Substitutions in a minibinder against TsaE

The target was tRNA threonylcarbamoyladenosine biosynthesis protein TsaE from unclassified Verrucomicrobiota.

Target sequence: MPPDFIPSIFYSSSVEETLAIASKIVKSIAARGIISLEGPLGAGKTHFVKGVARALEIDEEVTSPTFTLLQIYGSENNRLYHFDFYRFHEECEAADLGLEDYFAKNLTIIEWGDKFPSLLPPETIRVIITPLENGVRTITLTSEKKIYAPSCS

Starting binder sequence: SVDDFTDEEAEEFIRNILRFARDEDQRKFVRRAGIYLLRFRDENMFEVLREIRRRVMEKVERERQ

Folding the sequences together gives this model.
Amino acid sequence: MPPDFIPSIFYSSSVEETLAIASKIVKSIAARGIISLEGPLGAGKTHFVKGVARALEIDEEVTSPTFTLLQIYGSENNRLYHFDFYRFHEECEAADLGLEDYFAKNLTIIEWGDKFPSLLPPETIRVIITPLENGVRTITLTSEKKIYAPSCS
Amino acid sequence: SVDDFTDEEAEEFIRNILRFARDEDQRKFVRRAGIYLLRFRDENMFEVLREIRRRVMEKVERERQ
């Protein structure tokens, strides 16, 4: 029997729920791969990444990489690459920085990844955070591959 | 401003970051961003490298304590 399929839509009404949803998603993909994290300013993208870091047991404070373009957390066993495309004006800037070198490593999360979709490999998982009324968000997961919760004992 | 310093000052700024950055992935990014800064005099990339330097130095200070 294959593992259970992870839901494609989550609802979050708090920062803590967003952290928990992010942790669940990272565990379902075995903490490897590429996430394009999409949504408007203030949608909760950096809070989502804090939930990812929690699942990876990263003890460093996670902050937005908008001004550094890249933040690197963890060690060789739990490494997280955290990008933000917001301040790039052209796709060639990201290419000149060699960002593809990070895509085959541990876990890569790209805030505003939909800004340059042609840079993203087809195996990229899109996580779309959409604010609703009263502080609620939907967190929508789309991928060309089915995502299954791991079977653990 | 990036317009206020020479190529030599920009190169020293990059070397200063690399003196303290220990993570090889971080060093690789700094080198590439530094080449971009020197080639295009990009103010955005200068701000990026300045913030990276700040975070690298915070990590160094934490490890000394």

All structures and outcomes here are predictions, with no binding measurements behind them.

1. K28R+D42S scored above the starting design. In the binder's second helix, Lys28 had formed a salt bridge with target Asp101, whereas Arg28 lay near the like charge of target Lys105. In a binder loop, Ser42 removed a negative charge from beside target Glu93, which gained a hydrogen bond from binder Asn44. Relief of that repulsion may have outweighed the lost bridge, though neither substitution was tested alone. This mutant became the working design.

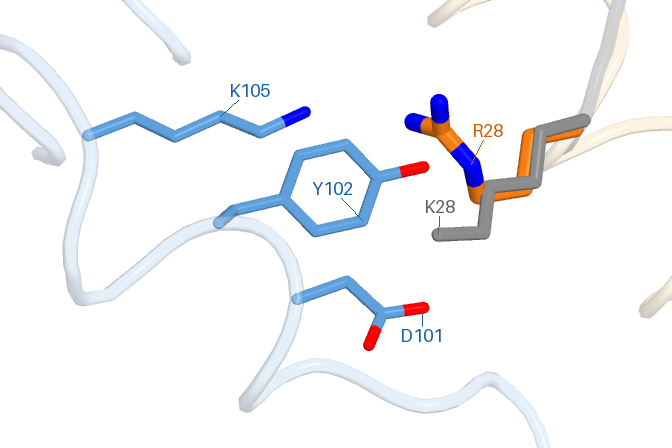
K28R beside target Asp101, Tyr102 and Lys105, with the old side chain gray, the new one orange and target residues blue. These views use one predicted model apiece and draw its polar contacts as dashes; the text follows the consensus of the predictions, so the two can differ.

2. F5Y+V48S scored about level with the working design and was not kept. Binder position 5, in a loop, had no steady target contact before or after. In the third helix, Ser48 lay against target Thr68 and Leu69 as valine had, and added a hydrogen bond to the Thr68 backbone. Losses elsewhere, including the contact of binder Phe29 with Leu69, may have offset that bond.

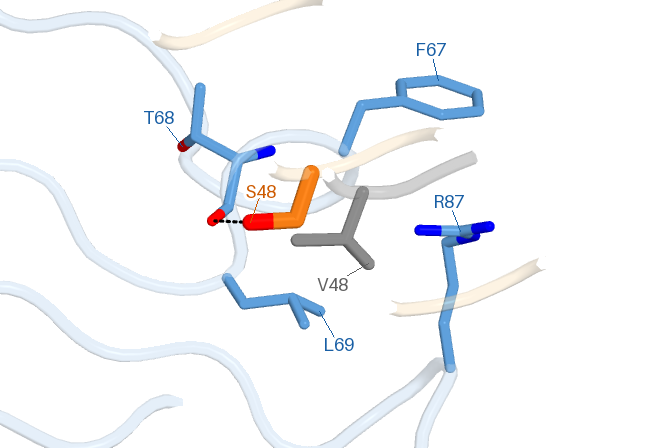
V48S with target Phe67, Thr68, Leu69 and Arg87.

3. D25Q+R32N+E47K was strongly disfavored by the calculation, and the mutant could not be placed reliably on the target. In the binder's second helix, Asp25 had made salt bridges with target Arg79 and Lys105, and Arg32 with target Asp101. Neutral amides cannot replace such charge pairs, and E47K reversed a third-helix charge near target Arg87. Any of these changes could have contributed.

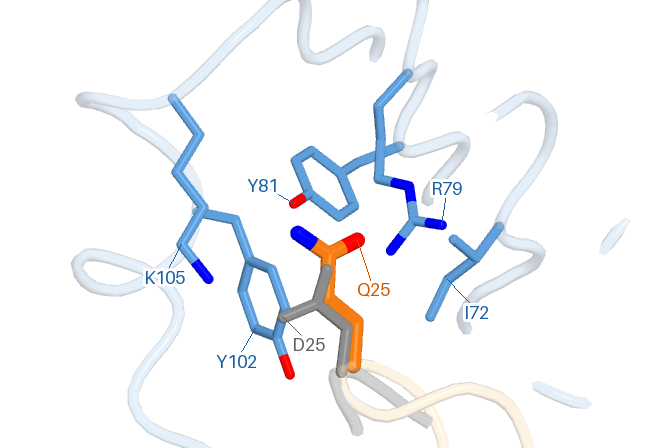
D25Q overlaid on the working design's pose, near target Arg79, Tyr81, Tyr102 and Lys105.

4. R32K+N44Q+M45F scored far below the working design. Binder Lys32 kept the bridge to target Asp101 but lost touch with Gly98. In the binder's third helix, Gln44 retained asparagine's hydrogen bond to the target Arg87 backbone, but exchanged those to the Arg87 and Glu93 side chains for a bond to His89. Binder Phe45 met target Leu69 and Leu97 as methionine had, although a rigid ring may fit there less easily. These modest shifts did not clearly explain so large a drop.

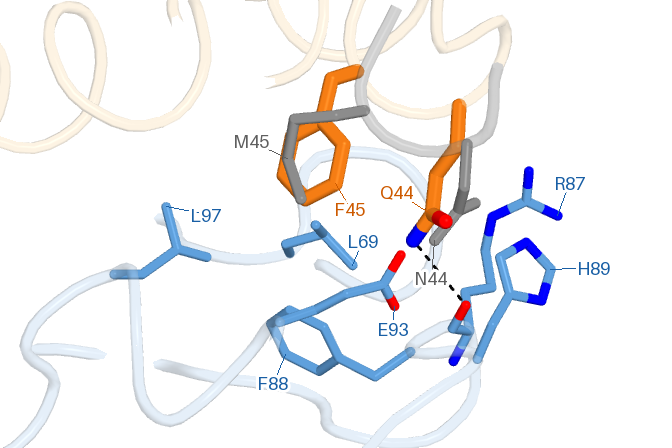
N44Q and M45F among target Leu69, Arg87, His89, Glu93 and Leu97.

5. The calculation strongly disfavored F29Y+V48F. Tyr29, in the binder's second helix, stayed against target Leu69, Leu70 and Leu97 and added a hydrogen bond to the Thr68 backbone. Binder Phe48 reached beyond valine's partners to target Phe67, Arg87 and Phe88. The added contacts did not account for the result; crowding, or the cost of burying a hydroxyl among leucines, might have been responsible.

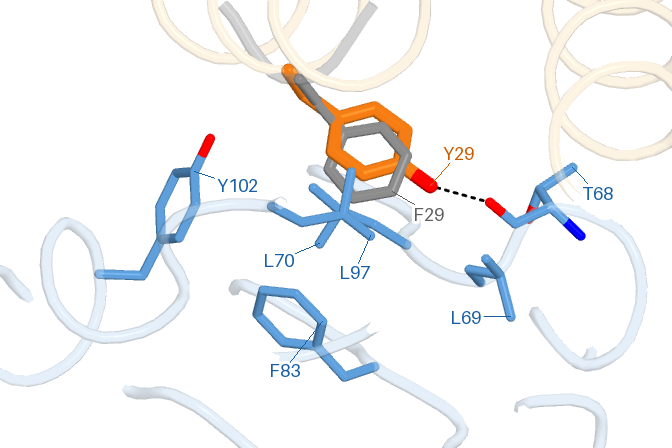
F29Y with target Thr68, Leu69, Leu70 and Leu97.

6. N44V scored below the working design. Binder Asn44 had hydrogen-bonded to target Arg87 and Glu93 and rested against His89. Valine, whose side chain cannot form hydrogen bonds, only grazed Arg87 and His89. In this background it apparently gave up polar interactions without gaining close packing in return.

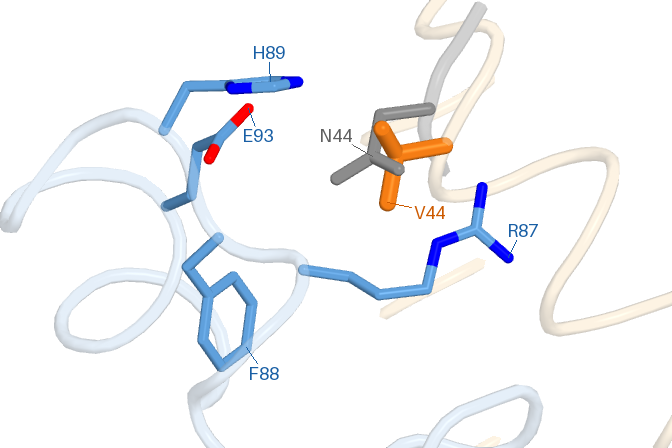
N44V beside target Arg87, Phe88, His89 and Glu93.

7. A10M+N44V was disfavored by the calculation. Position 10, in the binder's first helix, made no lasting target contact as either residue. Binder Val44 again lost asparagine's hydrogen bonds and sat loosely by target Arg87, His89 and Glu93. The result resembled that of N44V alone, suggesting that Met10 made little difference.

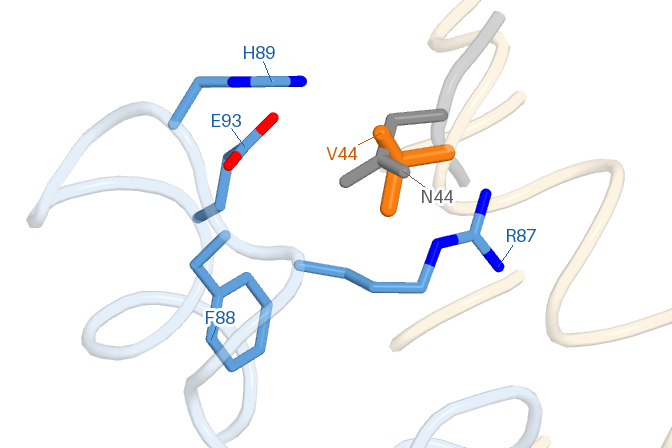
N44V with target Arg87, Phe88, His89 and Glu93 around it.

8. N44V+M45I scored far below the working design. Binder Val44 lay against target Arg87 without the former hydrogen bonds, while binder Ile45 kept target Leu97 but lost Leu69. Among other shifts, binder Phe29 parted from Leu97. The drop exceeded that of N44V alone, so the shorter, branched isoleucine probably suited this hydrophobic patch less well than flexible methionine.

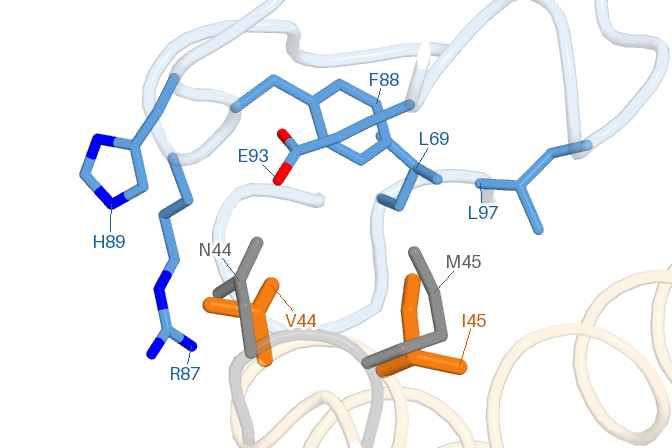
N44V and M45I among target Leu69, Arg87, Glu93 and Leu97.

9. V48S was neither favored nor disfavored, and the working design stayed as it was. As in mutant 2, binder Ser48 hydrogen-bonded to the target Thr68 backbone, while binder Asp25 and Phe29 lost packing against target Tyr102 and Leu69, respectively. A small polar residue thus seemed an even trade here, and the matching outcomes implied that F5Y had mattered little.

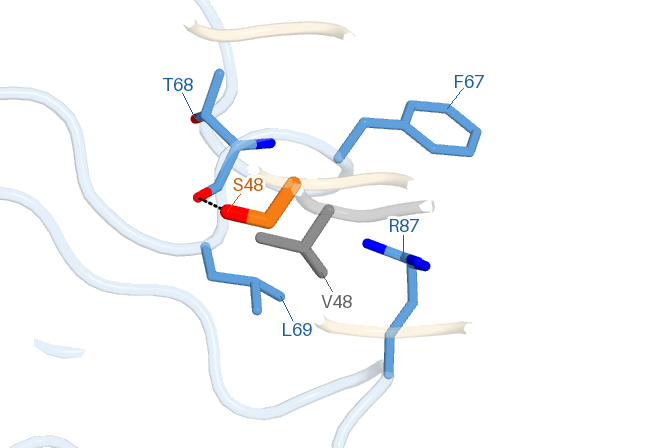
V48S beside target Phe67, Thr68, Leu69 and Arg87.

10. D23L+A33D+N44Q was heavily disfavored, and no dependable binding arrangement emerged. Leucine could not make the salt bridge that Asp23, in a binder loop, had formed with target Arg79. A33D put a charge on the second helix where alanine had brushed the hydrophobic target Leu97, and N44Q lengthened an amide that had bonded to target Arg87 and Glu93. Each was a plausible cost, but their effects could not be separated.

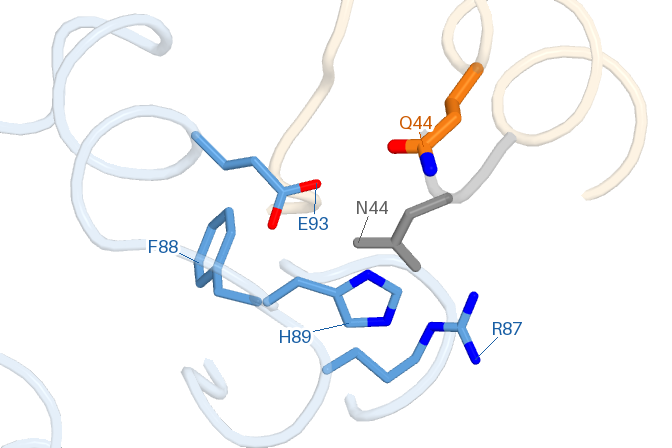
N44Q overlaid on the working design's pose, near target Arg87, Phe88, His89 and Glu93.

11. D25W+M45R+E51Y scored far below the working design, with the binder's placement left uncertain. Tryptophan replaced the carboxylate that had engaged target Arg79, Tyr81 and Lys105. Arginine brought a charge to methionine's place against target Leu69 and Leu97, and tyrosine added bulk where the binder's third-helix Glu51 had met target Phe67 and Thr68. Lost charge pairing and disrupted packing may both have counted.

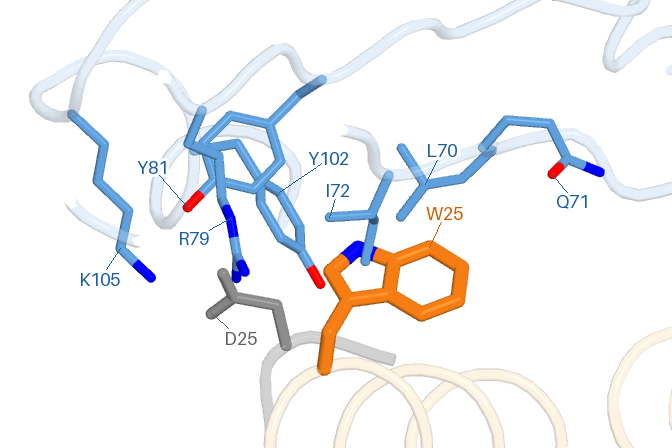
D25W overlaid on the working design's pose, near target Arg79, Tyr81, Tyr102 and Lys105.

12. R55L was strongly disfavored by the calculation, which gave no trustworthy model of the complex. Arg55, in the binder's third helix, had hydrogen-bonded to target Thr63 and lain against Gln71. Because this substitution stood alone, it marked the position as important, presumably because leucine lacks arginine's reach and hydrogen-bond donors.

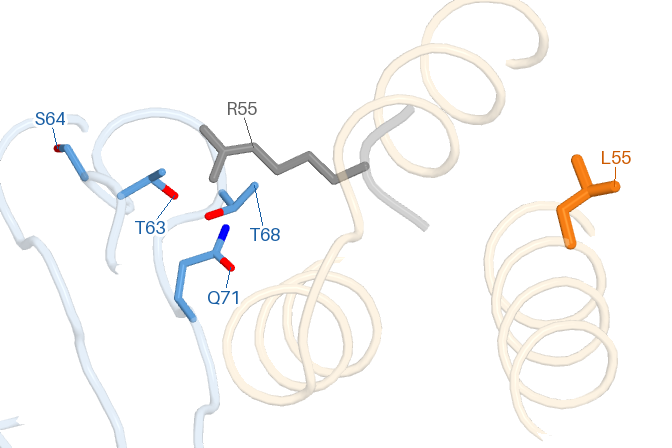
R55L overlaid on the working design's pose, near target Thr63, Ser64, Thr68 and Gln71.

13. D7R+Y36H+V48S scored above the working design and replaced it. His36, in the binder's second helix, kept tyrosine's contacts with target Glu93 and Asp96 and added a hydrogen bond to Asp96. Binder Ser48 again bonded to the target Thr68 backbone, while position 7 in the first helix still had no steady partner on the target. Since V48S alone had been neutral, His36 was a plausible source of the gain, but no mutant isolated it.

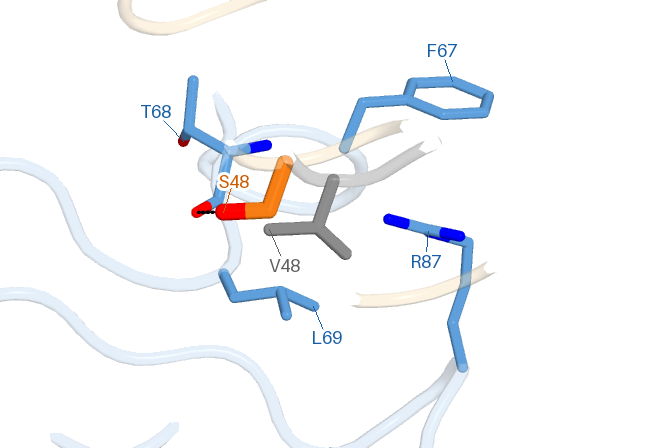
V48S with target Phe67, Thr68, Leu69 and Arg87 around it.

14. M45I scored below the new working design. Binder Met45 had now been resting against target Glu93 and Leu97, whereas isoleucine only skimmed these residues, Leu69 and Phe88. A new hydrogen bond from binder Ser42 to Glu93 evidently did not compensate. As in mutant 8, methionine's length and flexibility appeared useful.

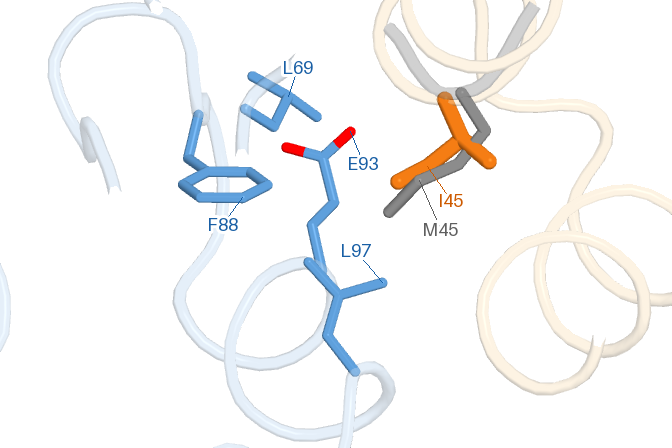
M45I among target Leu69, Phe88, Glu93 and Leu97.

15. N44V was favored by the calculation and entered the working design. Binder Val44 gave up asparagine's side-chain hydrogen bonds, but this time settled against target Leu69, Arg87 and Phe88, with its backbone hydrogen-bonded to Arg87. Binder Phe29 also regained Leu69. The same substitution had been disfavored in mutant 6, so its value depended on D7R+Y36H+V48S. Perhaps the smaller Ser48, a helical turn away in the binder, let valine pack closely enough to repay the lost bonds.

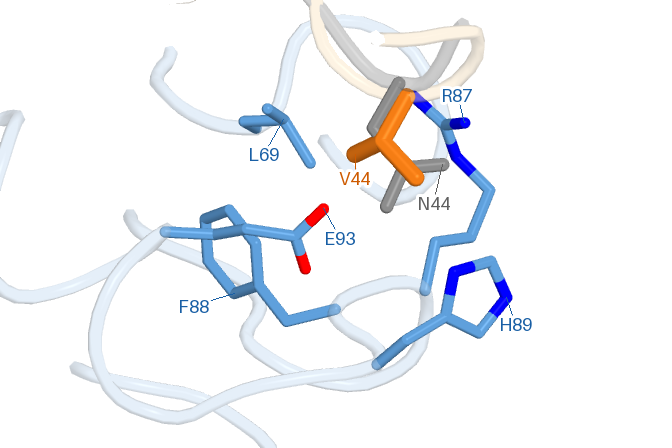
N44V with target Leu69, Arg87, Phe88, His89 and Glu93.

16. Q26L+H36R+S48A scored far below the working design. Leu26, in the binder's second helix, kept only a glancing contact with target Ile72, against which glutamine had packed. Binder Arg36 made a salt bridge with target Asp96 in place of histidine's hydrogen bond, and binder Ala48 lost the bond to the target Thr68 backbone. Binder Phe29 also slipped off target Leu69. The new bridge did not rescue the combination, and no single substitution could be blamed.

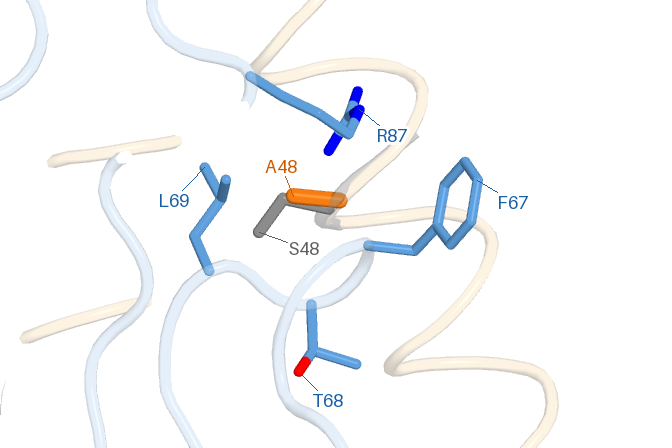
S48A beside target Phe67, Thr68, Leu69 and Arg87.

The best design overall was mutant 15, carrying D7R+K28R+Y36H+D42S+N44V+V48S. It scored far above the start, and its interface was predicted with confidence.

Final binder sequence: SVDDFTREEAEEFIRNILRFARDEDQRRFVRRAGIHLLRFRSEVMFESLREIRRRVMEKVERERQ

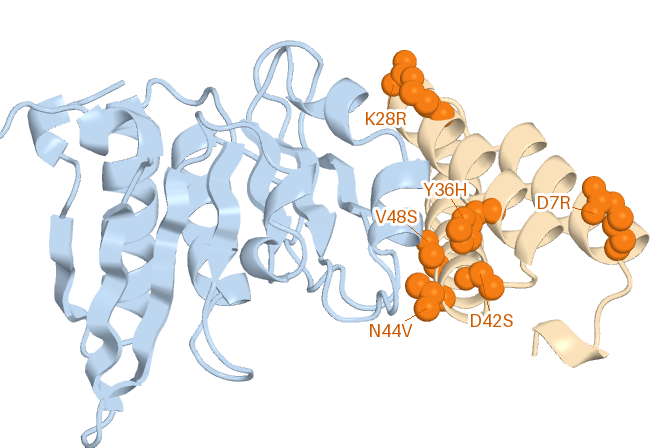
The whole final complex, with the target pale blue, the binder pale orange and side chains that differ from the start as orange spheres.

The predictions favored a binder whose second and third helices covered target Leu69, Leu70 and Leu97 with hydrophobic side chains: an aromatic Phe29 and a flexible Met45. Polar partners surrounded this patch. Binder Asp23 and Asp25 paired with target Arg79, binder Arg32 with target Asp101, and binder His36 with target Asp96, while the binder's long Arg55 hydrogen-bonded to target Thr63 and Gln71. Single substitutions supported Met45 and Arg55; the case for the others rested on contacts and combined changes. Binder position 48 accepted valine or serine, and valine was preferred at 44 only once Arg7, His36 and Ser48 were present.

The clearest things to avoid in the binder were isoleucine at 45, leucine at 55, and giving up the Asn44 hydrogen bonds without close packing in return. Less directly, the predictions argued against removing the charges at 23, 25 and 32, adding charge at 33 or 45, enlarging 29 and 48 together, and leaving an acidic residue at 42 beside target Glu93.